# Shaping a minibinder against Lacticaseibacillus thioredoxin

Target, thioredoxin from Lacticaseibacillus: MPQTVNTRTWQLTATQHKRVVLDLWAPWCGPCRMIAPMLETLEDELPVTVLRLNIDEDKTATDAFHVQSIPTLILFKDGKAFEKITGAYPKAQLEAHLRQSFQLEETRDDD

Starting minibinder, 94 residues: DDFELSEDERAAVEAFYEILEEDPDLYRQFNNLNNQQFRVRRRRADDDDDDDDDAEDELRRLRRQFRRFFRRLARRMSRRFVRLLWRIFFVPPQ

Backbone model:
């Protein structure tokens, strides 16, 4: 299940996993509610960790990444942010994008 | 909770984003409305002496624009799916 983070924990928690998708959302955001189940499913299917950050309660991440709309996903690899995905995509397209961005191949076991 | 979508709601969401992928004009309209809502909501971080008349008017206008957007969407997918999407967008969770 995706883990909830806050202002105090999102940066440290993003460094604790090899591949992180930081989901920036808010309760008033209908599209955020629409992609949340996709992210839960993708966390089960891909070797990634999903973190959820409510931006009504945090300005630090939206300032750091110059976020001007939600949903927005910030991708981290080995604790370093490397991509920002703004807007919502169909699940299949998001999955393909995540596989490419994290360089995941189905023919290879990790570790 | 905003993660409790039924399988029908999830299917409607998938169909919605597939249509947006194939129709850049609708996708741009959707993103534009979503960006405006984000800006209005974040501008209200401090609601002191300033009455919310302008912000409430802007949110009401955005709701009407979203309704027009969903009417356009109804030409591309089933009415049942559009009603599910509308509820996801505009019916607050408990």
């Amino acid at each position: 299940m995706p883990q909830t983070v806050n202002t105090r924990t999102w940066q440290l928690t993003a460094t604790q996993h090899k591949r992180v998708v930081l989901d920036l959302w808010a309760p008033w955001c209908g599209p955020c509610r629409m992609i949340a189940p996709m992210l839960e499913t993708l966390e089960d299917e891909l070797p990634v960790t999903v973190l959820r950050l409510n931006i009504d309660e945090d300005k630090t991440a939206t300032d750091a990444f110059h976020v001007q709309s939600i949903p927005t996903l910030i991708l981290f690899k080995d604790g370093k942010a490397f991509e920002k995905i703004t807007g919502a995509y169909p699940k299949a397209q998001l999955e393909a994008h995540l596989r490419q961005s994290f360089q995941l191949e189905e023919t290879r076991d990790d570790d | 909770d905003d993660f409790e979508l039924s399988e029908d709601e999830r299917a409607a969401v998938e169909a919605f984003y597939e249509i947006l992928e194939e129709d850049p004009d609708l996708y741009r309209q959707f993103n534009n409305l979503n960006n405006q809502q984000f800006r209005v909501r974040r501008r209200r971080a401090d609601d002191d002496d300033d009455d919310d008349d302008d912000a409430e008017d802007e949110l009401r206008r955005l709701r009407r624009q979203f309704r027009r957007f969903f009417r356009r969407l109804a030409r591309r997918m089933s009415r049942r799916f559009v009603r599910l999407l509308w509820r996801i967008f505009f019916v607050p969770p408990q």

The site lay around thioredoxin's redox-active cysteine pair. Binder helices 1 and 4 and the N-terminal loop covered a helical patch that included target Pro31, Arg33, Met34 and Pro37, with helix 1 also reaching target Ala88. Binder helix 2 lay against target Trp28 and the loop from Val67 to Ile70.

All structures and outcomes here were computed predictions, and none was checked by experiment. Each mutant was made from the best design up to that point, called the reference.

## Helix 1 and the Trp28 face

With p.Glu21Ala, in helix 1, the modelled interaction stayed about as strong, and the replacement was not kept. Binder Glu21 had only grazed target Pro90 and Gln93, and alanine made no lasting contact, so there was probably little to lose.

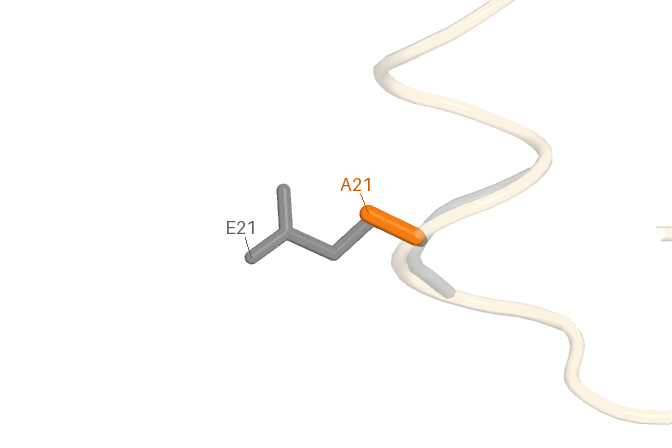
The p.Glu21Ala site, with the old binder overlaid on the new pose, the old side chain gray and the new one orange; target residues, blue in close-ups, were too distant to draw. The close-ups each come from a single predicted structure, whose polar contacts are dashed; the description keeps to bonds found in a majority of the models.

Combining p.Glu18Ala and p.Arg41His strengthened the modelled interaction, and this mutant became the reference. Binder position 18, in helix 1, had no steady target contact in either form, while His41, in helix 2, lay against target Trp28 as arginine had. Nearby, binder Asn34 traded a hydrogen bond to the target Ile70 backbone for contact with Pro31, and binder Arg42 left target Ile55 and Thr62 for the Val67 backbone. This comparison could not separate the two replacements.

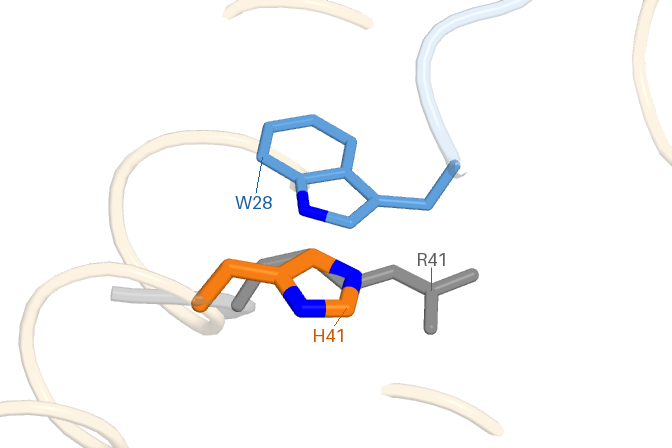
Binder p.Arg41His beside target Trp28.

## The terminal loops

The mutant carrying p.Glu4His and p.Glu7Pro was expected to be a stronger binder, and both were carried forward. Neither position held a steady target contact before or after, and binder Tyr17 lost its contact with target Tyr89, so the contacts did not explain the gain. Proline often suits the first turn of a helix, where position 7 sat, but any such benefit was conjecture.

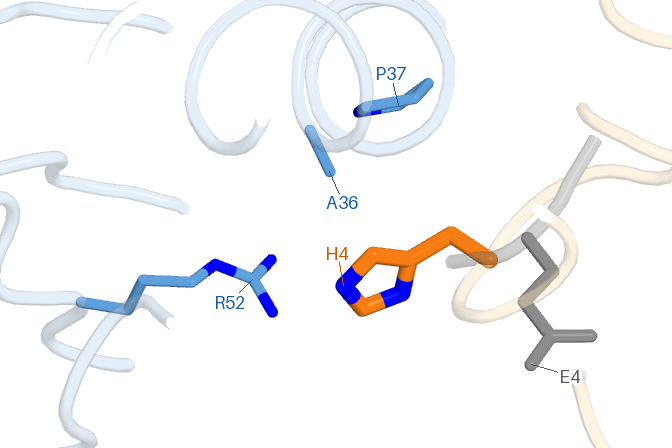
Binder p.Glu4His with target Ala36, Pro37 and Arg52.

Next, p.His4Tyr with p.Pro93Phe weakened the modelled interaction, and both were dropped. Binder Tyr4 only brushed target Arg33, while in the C-terminal loop Phe93 lost the contact that proline had made with the same arginine. New packing of binder Phe3 and Pro92 against target Trp25 and Trp28, respectively, apparently did not compensate.

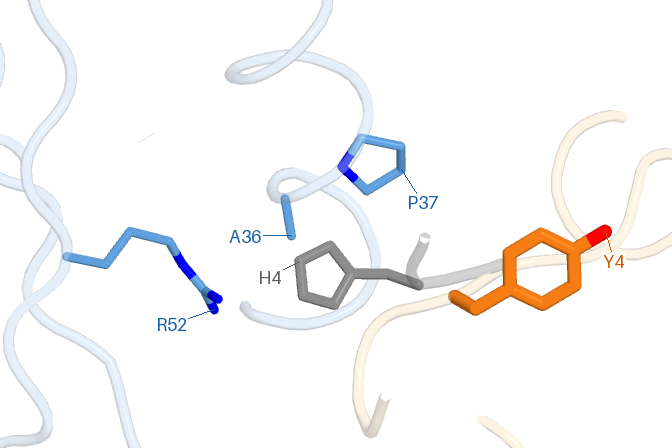
Binder p.His4Tyr with target Ala36, Pro37 and Arg52.

Pairing p.Phe3Asn with p.Asn34Gln gave a mutant expected to bind more weakly, so the reference stood. Binder Phe3 had skimmed target Glu40, whereas Asn3 made faint contacts with target Trp25, Arg33, Ala36 and Arg52. In helix 2, Gln34 held target Pro31 more loosely than asparagine had. The binder gained contacts to target Arg33, including a salt bridge, but lost packing against Met34, Pro37 and Ala88, plausibly a poor trade on this nonpolar surface.

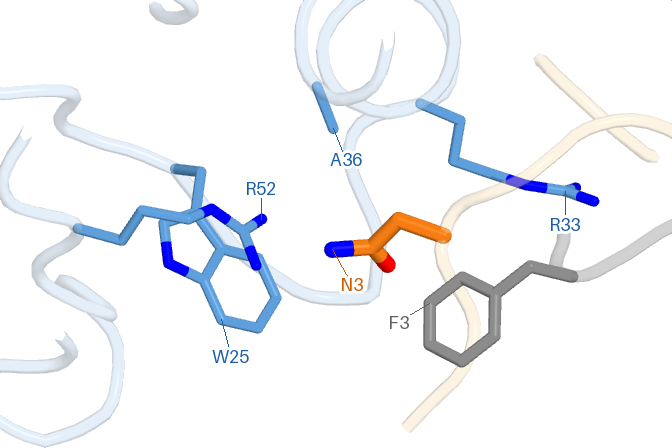
Binder p.Phe3Asn, the old binder overlaid on the new pose, with target Trp25, Arg33, Ala36 and Arg52.

## Around target Met34, Met38 and Gln93

The modelled interaction got weaker with p.Glu21Asp and p.Leu85Gln, and neither was kept. Binder Asp21 retained the hydrogen bond to target Gln93 that glutamate made in this reference, and rested against Pro90. In helix 4, Gln85 met target Met34 more fully than leucine had. A polar amide may have been a poor partner for methionine, though the contacts alone did not explain the decline.

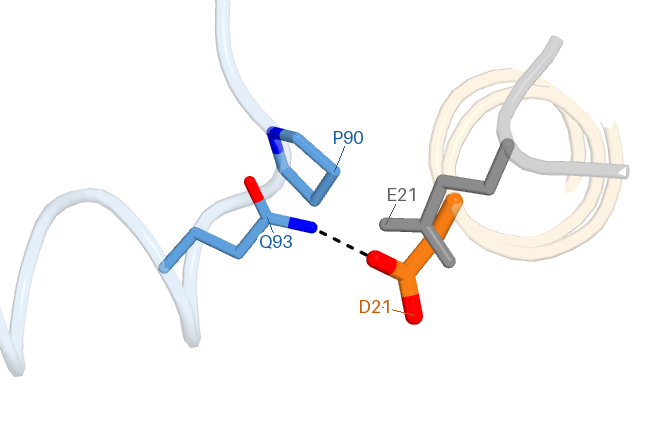
Binder p.Glu21Asp with target Pro90 and Gln93.

On its own, p.Glu14Asp left predicted binding essentially unchanged and was not adopted. Shortening this helix 1 side chain removed a glancing contact with target Met38, while binder Tyr17 regained target Tyr89. Position 14 appeared to be peripheral.

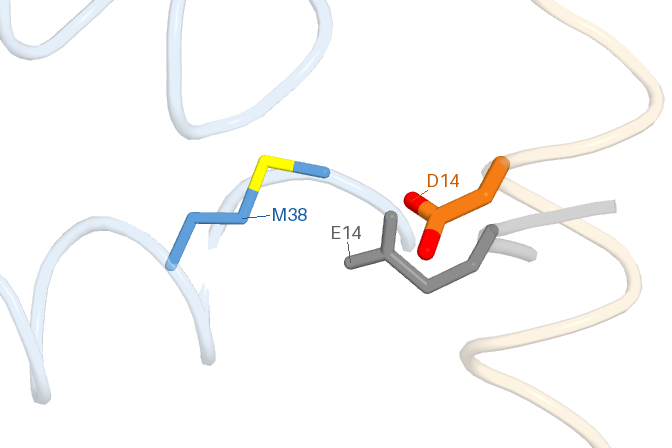
Binder p.Glu14Asp near target Met38.

## Helix 2 beside target Trp28 and Thr62

The reversal p.His41Arg made the modelled interaction weaker, so histidine stayed. This isolated position 41 and suggested that it had contributed to the earlier paired gain. Both side chains lay against target Trp28, so the contacts gave no clear reason. A compact, mostly neutral ring may have suited the indole better than a long, flexible cation.

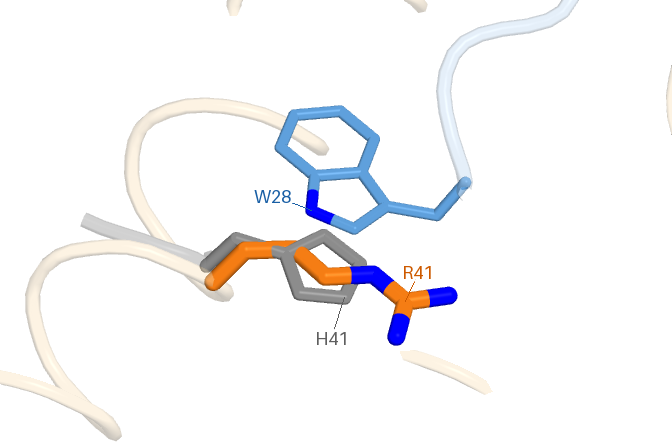
Binder p.His41Arg beside target Trp28.

With p.Arg42Ser and p.Pro93Asp, the mutant was expected to be a weaker binder and was set aside. Binder Ser42 lost arginine's light touch on target Thr62, binder Asp93 lost proline's packing against target Arg33, and the binder shifted on the target. Offering an acid did not produce a salt bridge to Arg33. Either replacement could have been responsible for the decline.

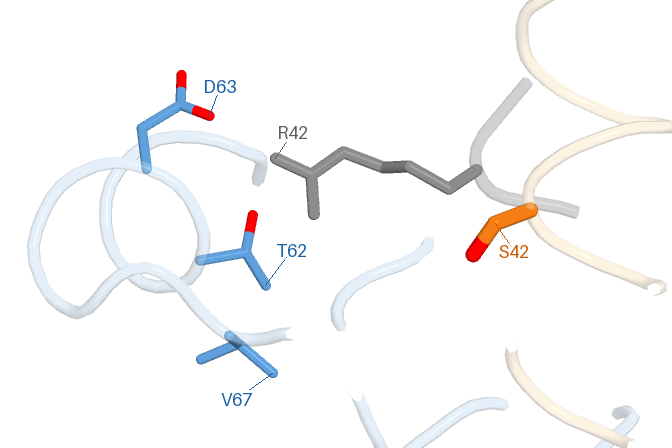
Binder p.Arg42Ser with target Thr62, Asp63 and Val67.

## Between target Met34 and Pro90

The replacement p.Tyr17Phe, in helix 1, made the modelled interaction much stronger and entered the reference. Tyrosine had sat against target Met34, Met38, Ala88 and Pro90; phenylalanine kept all of these and added Tyr89. The side chains differ only by a hydroxyl, which is costly to bury without a hydrogen-bond partner. Removing it probably let the ring settle better into this hydrophobic patch.

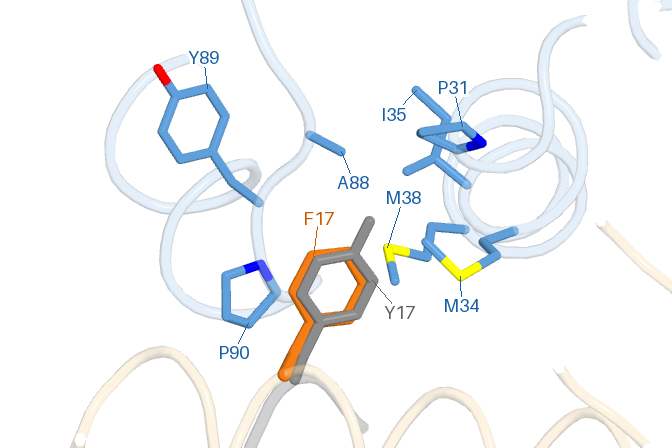
Binder p.Tyr17Phe among target Pro31, Met34, Ile35, Met38, Ala88, Tyr89 and Pro90.

## Helix 2 along the target loops

After p.Phe38Ile, the mutant was expected to be a much weaker binder, and phenylalanine was retained. Its ring had spanned target Trp28 and the whole stretch from Val67 to Ile70. Isoleucine no longer reached Val67 or Gln68. Binder Arg42 also lost a hydrogen bond to target Thr62, although binder Asn35 gained one to target Ser69. Being hydrophobic seemed insufficient when the side chain was short and branched near the backbone.

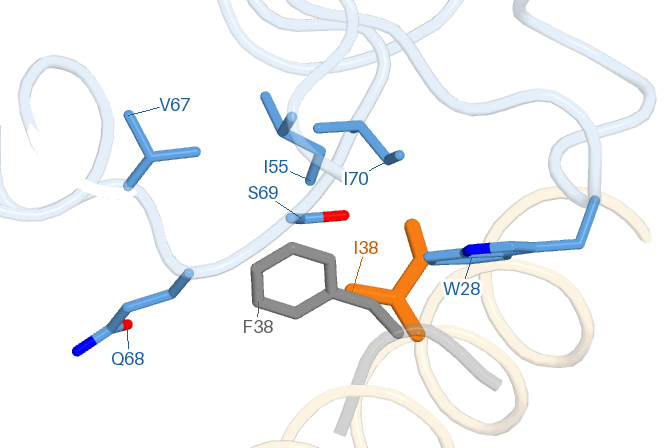
Binder p.Phe38Ile with target Trp28, Ile55 and Val67 to Ile70.

Together, p.Gln37Ser and p.Arg71Asn weakened the modelled interaction and were discarded. Binder Gln37 had rested on target Trp28, which the smaller serine scarcely reached. Binder position 71, in helix 3, had no steady target contact either way. Poorer coverage of the tryptophan was a plausible cause, but asparagine, a weak helix former, could also have unsettled the binder.

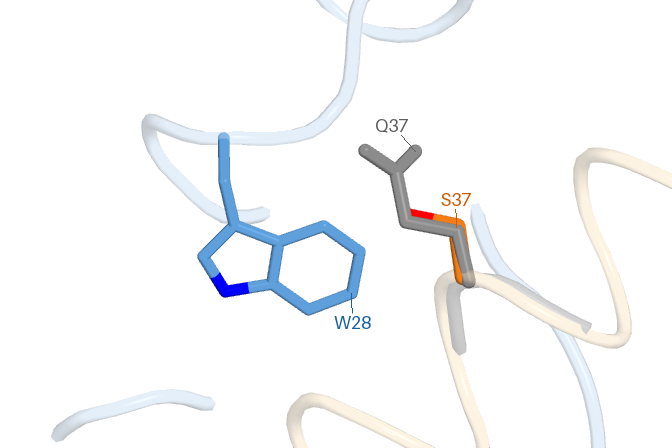
Binder p.Gln37Ser beside target Trp28.

For p.Tyr27Arg with p.Leu85Phe, the prediction was weaker binding, and the reference stayed. Binder Arg27 preserved tyrosine's hydrogen bond to the target Ala88 backbone and added contact with Tyr89. Binder Phe85 leaned more fully on target Met34, while binder Glu21 came away from target Pro90. The new side chains may have disturbed their neighbours, but the contacts did not single out a cause.

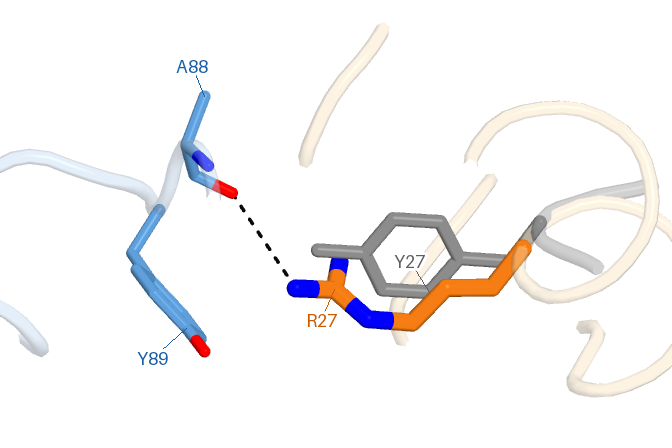
Binder p.Tyr27Arg with target Ala88 and Tyr89.

Introducing p.Phe38Glu and p.Arg87Met made the modelled interaction far weaker, and neither went forward. Binder Glu38 formed hydrogen bonds to target Ser69 and the Ile70 backbone but gave up Val67 and Gln68. In helix 4, Met87 lost arginine's slight contact with target Arg33. Binder Gln37 also left target Trp28, and binder Arg42 lost its polar links to target Thr62 and Asp63. The new bonds probably could not repay the lost packing and partial burial of a charge, though position 87 may have contributed.

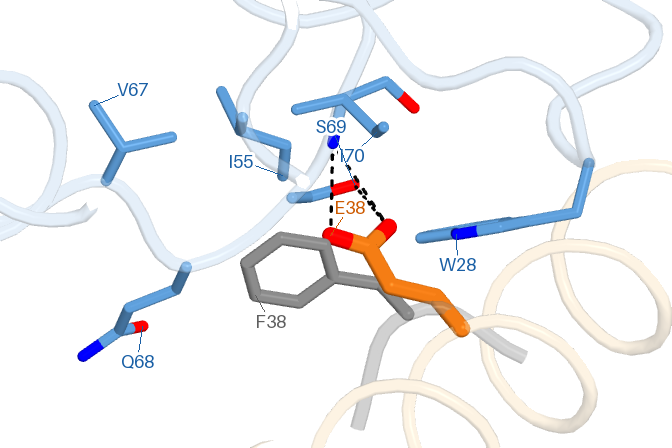
Binder p.Phe38Glu with target Trp28, Ile55 and Val67 to Ile70.

## Target Pro31, Pro37 and the Ser69 loop

The pair p.Leu5Ile and p.Phe30Leu made no appreciable difference to predicted binding and was not retained. Binder Ile5, in the N-terminal loop, covered target Pro37 as leucine had. In helix 2, Leu30 lost the ring's contact with target Pro31, suggesting that this contact was dispensable, at least in this combination.

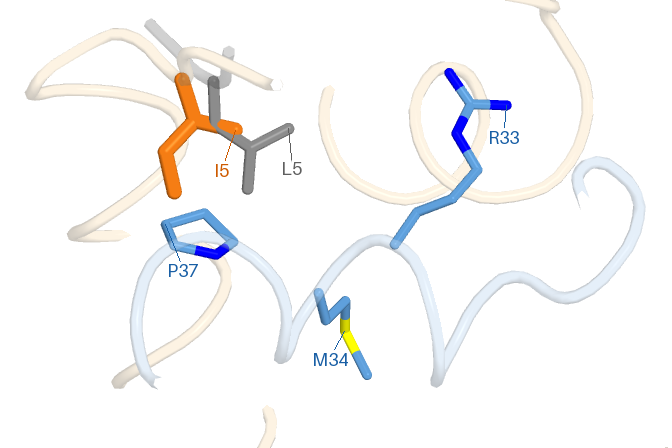
Binder p.Leu5Ile with target Arg33, Met34 and Pro37.

With p.Asn35Met and p.Phe38Met, both in helix 2, the modelled interaction held roughly level, leaving the reference in place. Binder Met38 reached the same target residues as phenylalanine, and Met35 turned a faint contact with target Ser69 into a fuller one. Binder Gln37 and Arg42 gained hydrogen bonds to the target backbone, while Arg42 lost its salt bridge to target Asp63. Long, flexible methionine seemed able to stand in for the ring, although Met35 might have masked a cost.

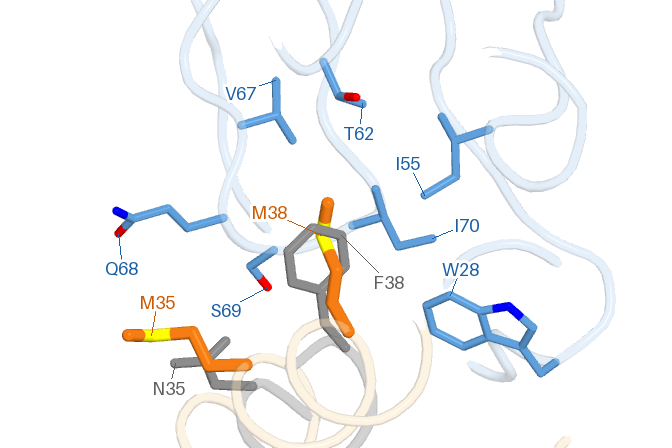
Binder p.Phe38Met and p.Asn35Met with target Trp28, Ile55, Thr62 and Val67 to Ile70.

## The interface as a whole

The best design was the p.Tyr17Phe mutant, which also carried p.Glu4His, p.Glu7Pro, p.Glu18Ala and p.Arg41His. It was expected to be a much stronger binder than the start, and its interface was predicted with confidence.

Its sequence: DDFHLSPDERAAVEAFFAILEEDPDLYRQFNNLNNQQFRVHRRRADDDDDDDDDAEDELRRLRRQFRRFFRRLARRMSRRFVRLLWRIFFVPPQ

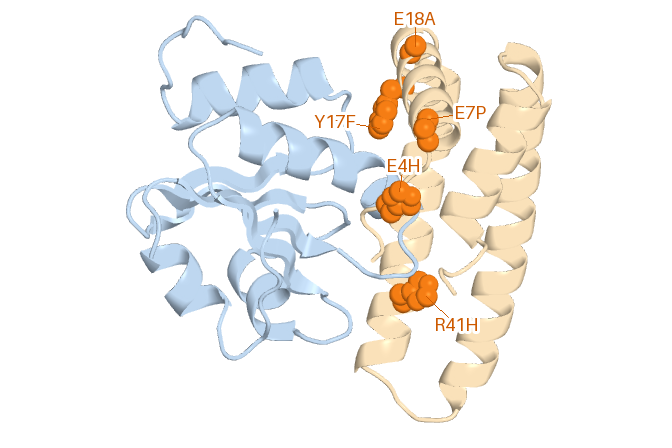
The final complex, with the target pale blue, the binder pale orange and side chains that differ from the start as orange spheres.

The predictions favored two hydrophobic anchors. At binder position 17, phenylalanine was much preferred to tyrosine against target Met34, Met38 and Ala88 to Pro90. At binder position 38, they favored a nonpolar side chain spanning target Trp28 and Val67 to Ile70: phenylalanine, or methionine when accompanied by Met35. Beside target Trp28, binder His41 was preferred to arginine.

Around these anchors, the predictions supported keeping binder Gln37 on target Trp28, binder Arg42 near target Thr62 and Asp63, and the binder's Phe3, Asn34, Tyr27, Leu85 and Pro93, although that evidence came only from paired replacements. They argued against a short, branched side chain at position 38, and probably an acidic one. Added hydrogen bonds or salt bridges were no guarantee of improvement, especially when nonpolar packing was lost along the way.